The target is the epsilon chain of ATP synthase from Alphaproteobacteria. Its site spans strands and adjoining loops, mixing charged and hydrophobic side chains.

Target sequence: MADRVEFELVSPQRLVKAQLVDMVVIPCSEGDIGVLPGHTPLIGTVRPGVVDMYENGKVSESIFVSGGFVEVTPDRCTLLAEEATYIHDLDQGTAQTRLDAGRQDLEKASSEIEKANAEASIKTAEAMLAALGVSSAAH

Starting antibody Fv: VH: QVQLQESGAEVMKPGASVKISCKATGYTFTDYSIEWMKQRPGGGLEYIGEILIKYGITYYNEKFKGKATFTADTSSNTAYMQLSSLTSEDSAVYYCARRKKLKRYWGQGTTLTVSS VL: DIELTQSPATLSVTPGDSVSLSCRASQSVSDYLHWYQQKSHEPPRLLIKYATTLVSGIPSRFSGSGSGTDFTLSINSVETEDFGMYFCGQTKDLPYTFGGGTKLEIK

Predicted starting complex, target first:
């Protein structure tokens, strides 16, 4: 059995990656989902986190996404990501700077929109730092 | 049954533009991409790119950026490829295909001849 | 782009002969290498997927081997219906690419 699911990564307005994979793990807001061939259709929201692509039982590539939407069909998984960065390109210093800036923006926020944007930036930066603590296991 | 019907053969002059159509039947048009391929006589296939119909998002092989433009009309279940600024190098058979994993359902091919 | 180089360009054989066709990738494509047959005035037909897996309905005289960068399509005891063009294609990375083809022709 060599069935695979077609994974497509779009960010933000163009197809960035398209590959047939054994499985892809998506950080959905309600919890991680493992997408295998034949997965029931769904549309979900994506939280900041790591997308893991599996090839022959092992993680072959890991990509950090800042959020977005995922659409799953039995044959295909399409991730519409806001930002996407390979794990090996993620930098702890940059993530910390982004976290600090987000906290400063939250302190200065004077509207509901400004507050929400600052909180989203903080959440993304925290997820980047968490991924760096886990990303050393990526294949 | 999945079928892709391409527009008929075209004979064009250098410098012109042509629009090749690919009408899809037998499946939900927005569920799958349409790929476009080029094949010169006696040569191999060249992947031009694809359009993700549901999202209206395109991918172009760098070799064909500025040459090929993809559009789709979901009301008529038809994908289009426009080739601009034609030269003799554009003379080829052009296929559209719908890919489901590795299985492709091919159009019959559109022969384009560009001659002075 | 991942370049696929096929050799030889032409094989002239008598029915009953066994042949091997080569495809070499410019960088590793793992097992994302597939073999196609194309007859005159037809679109390509998939023969072998993922380097070694025979597609349902394809005769068992066809087989594939290799991984990474070097791949082989073998035809044991060529039949008259096997003459035509053979291409390799990769789906590891965009843009998808194909080899230039090997023409299998009657001697």
């Amino acid at each position: 059995m060599a069935d695979r699911v077609e994974f497509e990564l779009v960010s933000p307005q163009r197809l960035v990656k398209a590959q047939l994979v054994d499985m892809v793990v998506i950080p959905c807001s309600e919890g991680d989902i493992g997408v295998l061939p034949g997965h029931t259709p769904l549309i979900g929201t994506v939280r900041p986190g790591v997308v893991d692509m599996y090839e022959n039982g092992k993680v072959s590539e890991s990509i950090f996404v800042s959020g977005g939407f995922v659409e799953v069909t039995p044959d295909r998984c399409t991730l519409l990501a806001e930002e996407a960065t390979y794990i090996h390109d993620l930098d702890q210093g940059t993530a910390q700077t982004r976290l600090d800036a987000g906290r400063q923006d939250l302190e200065k926020a004077s509207s509901e929109i400004e507050k929400a944007n600052a909180e989203a930036s903080i959440k993304t930066a925290e997820a980047m730092l968490a991924a760096l603590g886990v990303s050393s296991a990526a294949h | 049954q999945v079928q892709l019907q391409e527009s008929g053969a075209e004979v064009m002059k250098p410098g012109a533009s042509v629009k090749i159509s690919c009408k899809a039947t037998g499946y939900t048009f927005t569920d799958y991409s349409i790929e476009w391929m080029k094949q010169r006589p006696g040569g191999g296939l060249e992947y031009i790119g694809e359009i993700l119909i549901k999202y209206g998002i395109t991918y172009y092989n760098e070799k064909f950026k500025g040459k090929a433009t993809f559009t789709a009309d979901t009301s008529s279940n038809t994908a289009y490829m426009q080739l601009s600024s034609l030269t003799s190098e554009d003379s080829a058979v052009y296929y559209c295909a719908r890919r489901k994993k590795l299985k492709r359902y091919w159009g019959q091919g559109t022969t384009l001849t560009v001659s002075s | 782009d991942i370049e696929l180089t096929q050799s030889p360009a032409t094989l002239s054989v008598t029915p009953g002969d066994s042949v091997s066709l080569s495809c070499r990738a410019s960088q590793s494509v793992s097992d994302y290498l597939h073999w196609y047959q194309q007859k005159s005035h037809e679109p390509p037909r998939l023969l072998i997927k993922y380097a070694t897996t025979l597609v349902s309905g394809i005769p068992s005289r066809f087989s594939g081997s290799g991984s990474g960068t070097d791949f082989t399509l073998s035809i044991n005891s060529v039949e008259t219906e096997d003459f035509g063009m053979y291409f390799c294609g990769q789906t590891k990375d965009l843009p998808y690419t194909f080899g230039g083809g090997t023409k299998l022709e009657i001697k």

All structures and binding outcomes here are computed predictions, not measurements. Binder residues are marked HC (heavy chain) or LC (light chain), and unmarked residues are the target's. Numbering is sequential along each chain. Each variant is built on and compared with the incumbent, the best design so far.

Q: HC I53P and LC T53E replace residues with no steady target contact. Do they affect binding at all?

A: Not really; the pair is predicted to be neutral, so the start remains the incumbent. HC Pro53 finds no steady partner and LC Glu53 only grazes Met1, probably too little to matter.

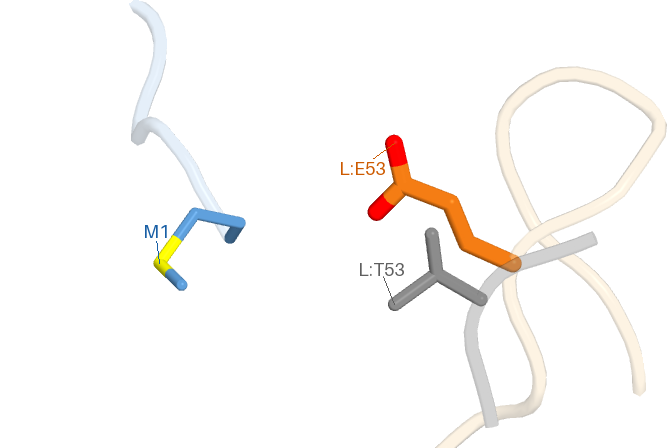
LC T53E near Met1, with the old side chain gray, the new one orange and the target blue. Only one of the repeated predictions is pictured each time, with dashes for its possible hydrogen bonds; some don't hold up in repeat predictions, and the text doesn't count them.

Q: HC Leu102 rests against Leu20, and LC Tyr96 brushes Ala18. Which way does binding move with HC L102Q and LC Y96S?

A: Sharply downward, in the prediction. No reliable bound arrangement emerges. Polar glutamine may suit Leu20 poorly, though either swap could be responsible.

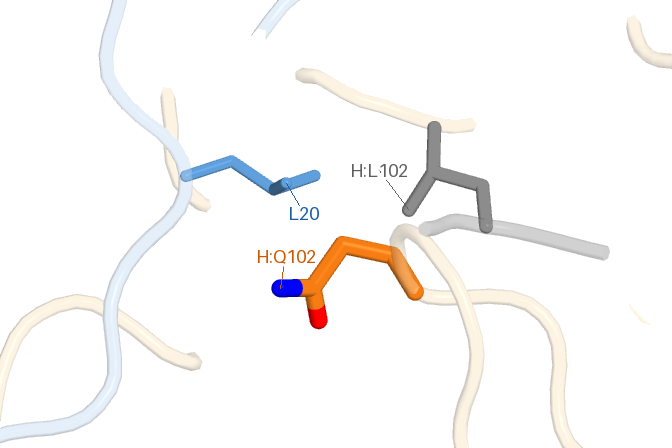
HC L102Q beside Leu20.

Q: HC Tyr55 hydrogen-bonds to Glu71 and lies against Thr78 and Leu80, while LC Tyr96 brushes Ala18. Would HC Y55F with LC Y96Q make a stronger or weaker candidate?

A: Neither; it is modelled as equivalent. HC Phe55 meets the same three residues, suggesting that the ring matters more than its hydroxyl. LC Gln96 makes no lasting contact.

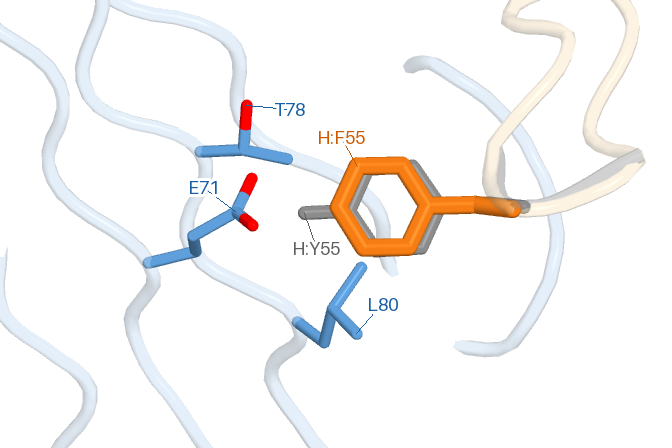
HC Y55F with Glu71, Thr78 and Leu80.

Q: HC Leu52 touches Leu15, and LC Leu94 touches Leu15 and Lys17. Do HC L52Y and LC L94G raise, lower or preserve binding?

A: They greatly lower predicted binding, leaving the binder's placement uncertain. Tyrosine may crowd Leu15 while glycine strips away hydrophobic cover.

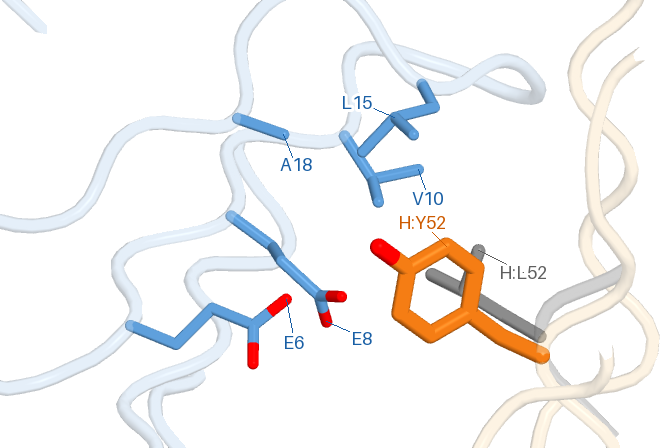
HC L52Y overlaid on the incumbent's pose, near Glu8, Val10 and Leu15.

Q: HC Leu52 touches Leu15. HC Lys101 forms salt bridges with Asp3 and Asp75, bonds to Arg4's backbone and contacts Leu20. Is binding tighter or looser with HC L52H and HC K101E?

A: Far looser, as modelled, with no trustworthy contacts to inspect. Glutamate could repel both aspartates, and histidine may be too polar for Leu15.

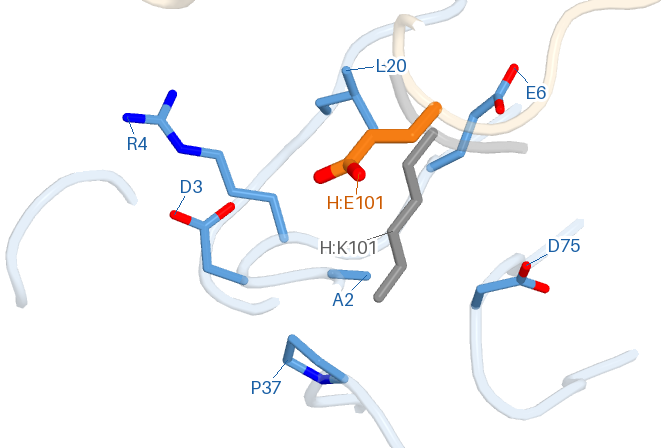
HC K101E among Asp3, Arg4, Leu20 and Asp75.

Q: HC Tyr55 covers Glu71, Thr78 and Leu80, and HC Tyr59 leans on Leu15. What happens with HC Y55K and HC Y59R?

A: Predicted binding gets much weaker, and no convincing complex forms. Flexible, charged side chains probably substitute poorly for rings against the target's leucines.

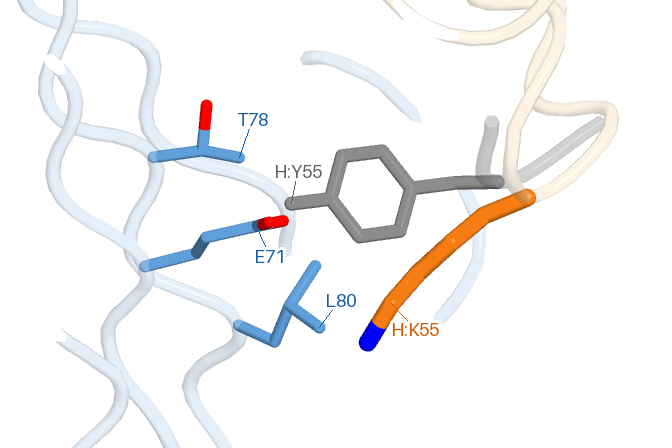
HC Y55K overlaid on the incumbent's pose, beside Glu71, Thr78 and Leu80.

Q: HC Lys101 bridges Asp3 and Asp75. LC Tyr32 packs and hydrogen-bonds with Gln19, Glu55 and Leu20, bonding to the last through its backbone. Do HC K101G and LC Y32H change binding?

A: Yes, they strengthen it in the prediction, and both enter the incumbent. HC Gly101 only skims Glu6 and Leu20, while LC His32 keeps the Glu55 hydrogen bond. LC Tyr96 gains a bond to Ala18's backbone, and HC Lys100 loses its Asp75 salt bridge. With so much lost, the contacts do not explain the gain.

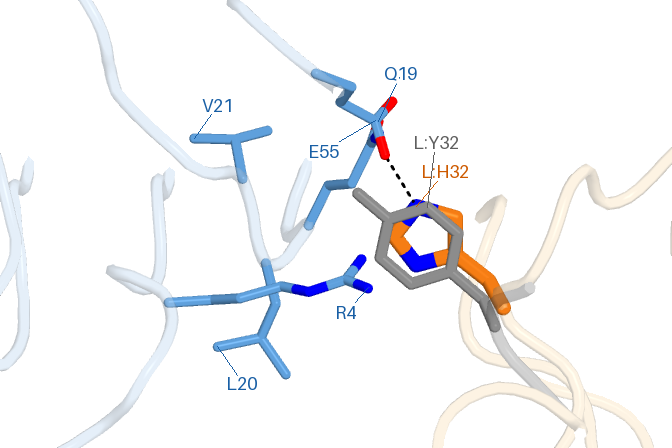
LC Y32H with Gln19, Leu20 and Glu55.

Q: HC Lys54 pairs with Glu71, and HC Ile57 sits against Val10, Gln13, Arg14 and Leu15. In which direction do HC K54L and HC I57V shift binding?

A: No shift is predicted, so the incumbent stays. HC Val57 keeps those neighbours, HC Leu54 scarcely reaches Glu71, and HC Thr58 gains a backbone hydrogen bond with Leu15. The salt bridge seems dispensable here, or its loss is offset.

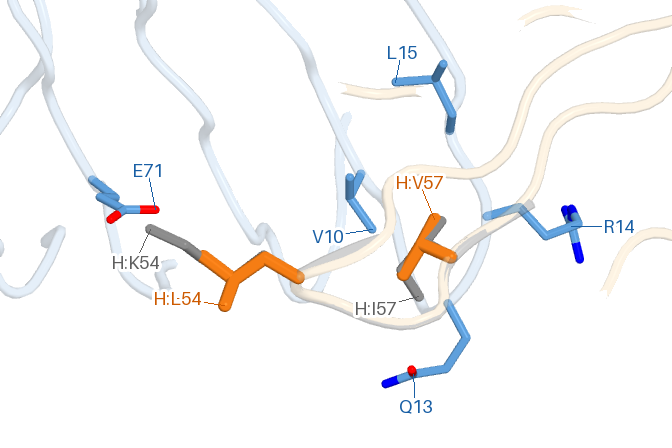
HC I57V and HC K54L with Val10, Gln13, Arg14, Leu15 and Glu71.

Q: HC Tyr55 hydrogen-bonds to Glu71, and LC Tyr96 to Ala18's backbone. Would HC Y55F with LC Y96R be a stronger or weaker candidate?

A: Stronger, the prediction suggests, and both swaps are carried forward. HC Phe55 packs against Glu71, Thr78 and Leu80, and LC Arg96 forms a salt bridge with Glu6. Elsewhere, HC Tyr32 gains a hydrogen bond to Asp75, HC Lys54 nears the like-charged Arg76, and LC Asp93 loses its Lys17 bridge. Since HC Y55F was neutral alongside LC Y96Q, the new charge pair is the likelier cause, though no variant isolates it.

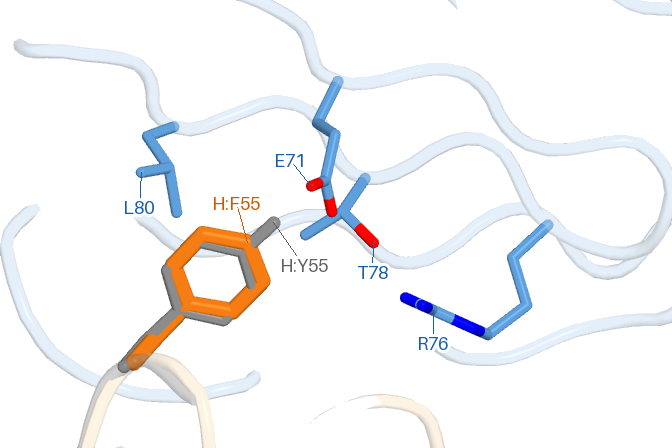
HC Y55F among Glu71, Arg76, Thr78 and Leu80.

Q: HC Tyr59 rests on Leu15, and HC Leu102 on Leu20. Do HC Y59I and HC L102S raise, lower or preserve binding?

A: They lower computed binding steeply, with no dependable docked structure. Serine is probably too small and polar for Leu20, and isoleucine may not replace the ring's broad face.

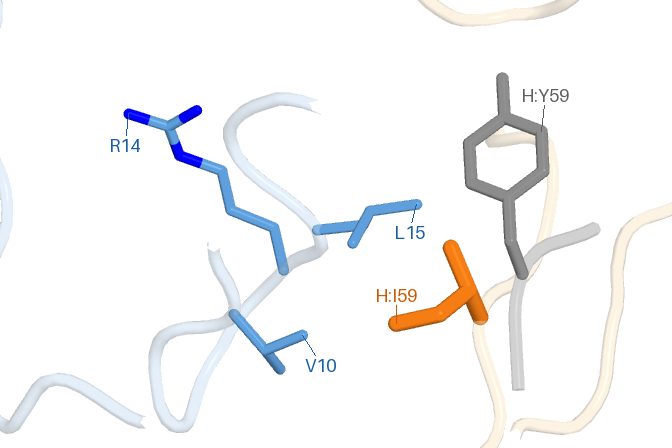
HC Y59I near Val10, Arg14 and Leu15.

Q: HC Leu52 contacts Glu8 and Leu15, and LC Tyr50 lies against Arg4. Does the variant with HC L52Q and LC Y50F bind more tightly or more loosely?

A: More loosely, by prediction. HC Gln52 leaves Leu15 and merely brushes Glu8, Arg76 and Thr78, whereas LC Phe50 keeps Arg4 and adds Met1 and Leu20. Lost hydrophobic contact at Leu15 looks the more plausible cause.

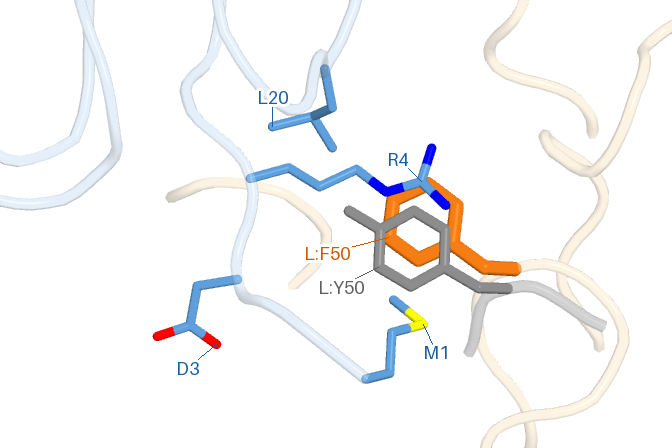
LC Y50F with Met1, Asp3, Arg4 and Leu20.

Q: HC Lys54 pairs with Glu71 near Arg76, and LC Leu94 nestles against Leu15, Lys17 and Ala18. What happens with HC K54S and LC L94V?

A: Modelled binding weakens greatly, and the binder has no clear placement. Losing HC Lys54 was tolerated earlier, so suspicion falls on valine's shorter reach, although serine could contribute.

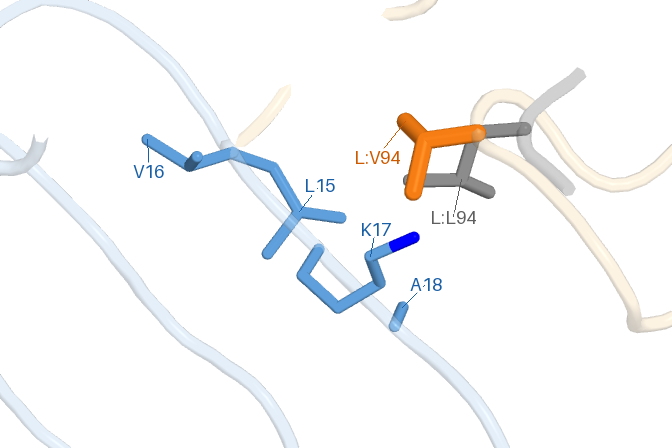
LC L94V beside Leu15, Val16, Lys17 and Ala18.

Q: HC Phe55 covers Glu71, Thr78 and Leu80, and HC Tyr59 touches Leu15. Do HC F55E and HC Y59E do anything to binding?

A: Yes, they are predicted to weaken it severely. The complex is too uncertain to read, but both rings are gone, and HC Glu55 would probably repel Glu71.

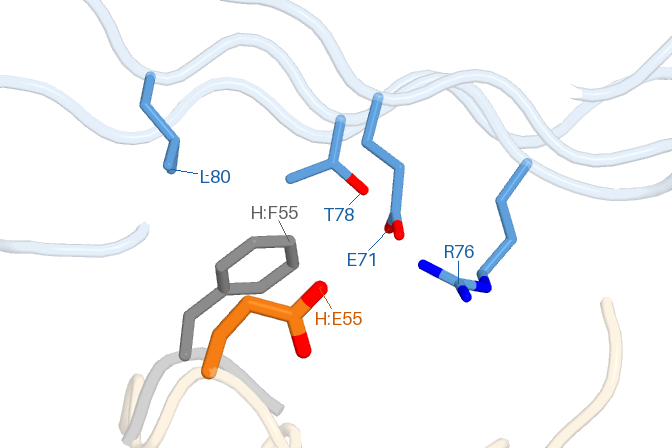
HC F55E overlaid on the incumbent's pose, near Glu71, Arg76, Thr78 and Leu80.

Q: HC Tyr59 touches Leu15, and LC Tyr50 touches Arg4. Which way does binding go with HC Y59E and LC Y50R?

A: Downward, as computed. HC Glu59 still touches Leu15, bonds to its backbone and pairs with Arg14, but HC Ile57 loses contact with both. LC Arg50 bridges to Asp3 while pressing against positive Arg4. Repulsion and lost packing may outweigh the new salt bridges.

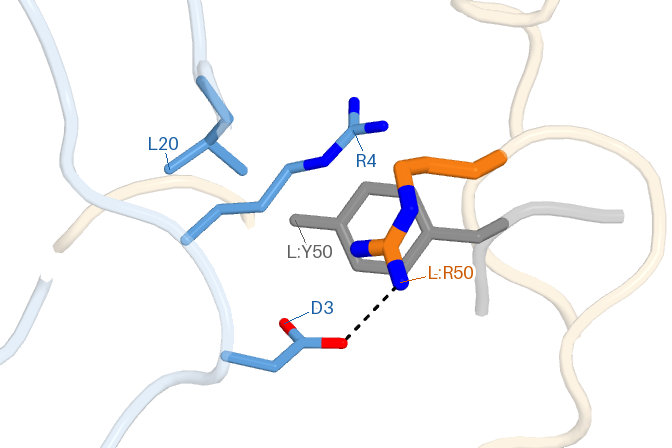
LC Y50R with Asp3, Arg4 and Leu20.

Q: HC Glu50 contacts Leu15 close to the like-charged Glu8, and LC Tyr50 rests on Arg4. Would HC E50G with LC Y50L be stronger or weaker?

A: Much weaker, according to the prediction. LC Leu50 still meets Arg4, but HC Gly50 holds no steady contact, and HC Leu52 slips from Glu8 and Leu15 to Val10. HC Arg99 gains a Glu8 salt bridge, apparently too little to offset the looser packing around Leu15.

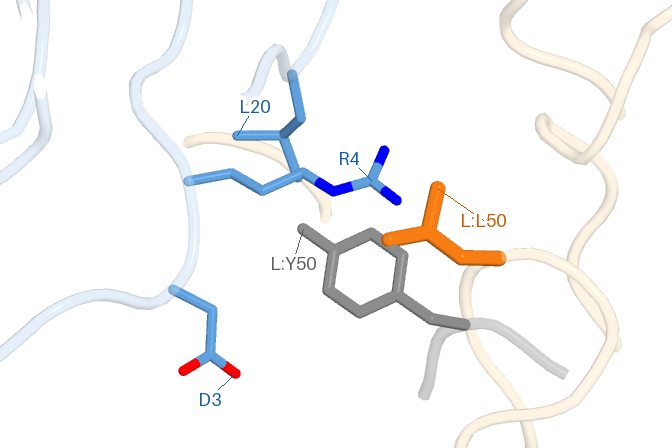
LC Y50L with Asp3, Arg4 and Leu20.

The best design overall carries HC Y55F, HC K101G, LC Y32H and LC Y96R. It is predicted to bind far better than the start, with moderate confidence in its modelled interface.

Final sequence: VH: QVQLQESGAEVMKPGASVKISCKATGYTFTDYSIEWMKQRPGGGLEYIGEILIKFGITYYNEKFKGKATFTADTSSNTAYMQLSSLTSEDSAVYYCARRKGLKRYWGQGTTLTVSS VL: DIELTQSPATLSVTPGDSVSLSCRASQSVSDHLHWYQQKSHEPPRLLIKYATTLVSGIPSRFSGSGSGTDFTLSINSVETEDFGMYFCGQTKDLPRTFGGGTKLEIK

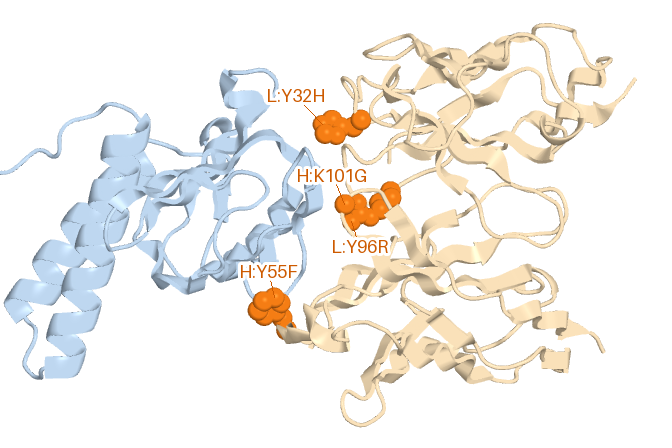
The final complex, with the target pale blue, the binder pale orange and side chains changed from the start as orange spheres.

The predictions favor close packing around Leu15, supplied by HC Glu50, HC Leu52, HC Tyr59, LC Leu94 and isoleucine or valine at HC 57. They also favor an aromatic ring at HC 55 over Thr78 and Leu80, and leucine at HC 102 against Leu20. Around this packing, the preferred design places HC Arg99 and LC Arg96 against Glu6, and LC His32 and LC Lys92 against Glu55, with glycine at HC 101.

Because the swaps came in pairs, advice on single positions is inference. On that footing, the predictions argue against shrinking the side chains around Leu15 (HC 57 excepted), putting bulky or polar residues at HC 52, placing charge at HC 55 or HC 59, or making HC 102 polar. New salt bridges look useful only when the hydrophobic packing survives.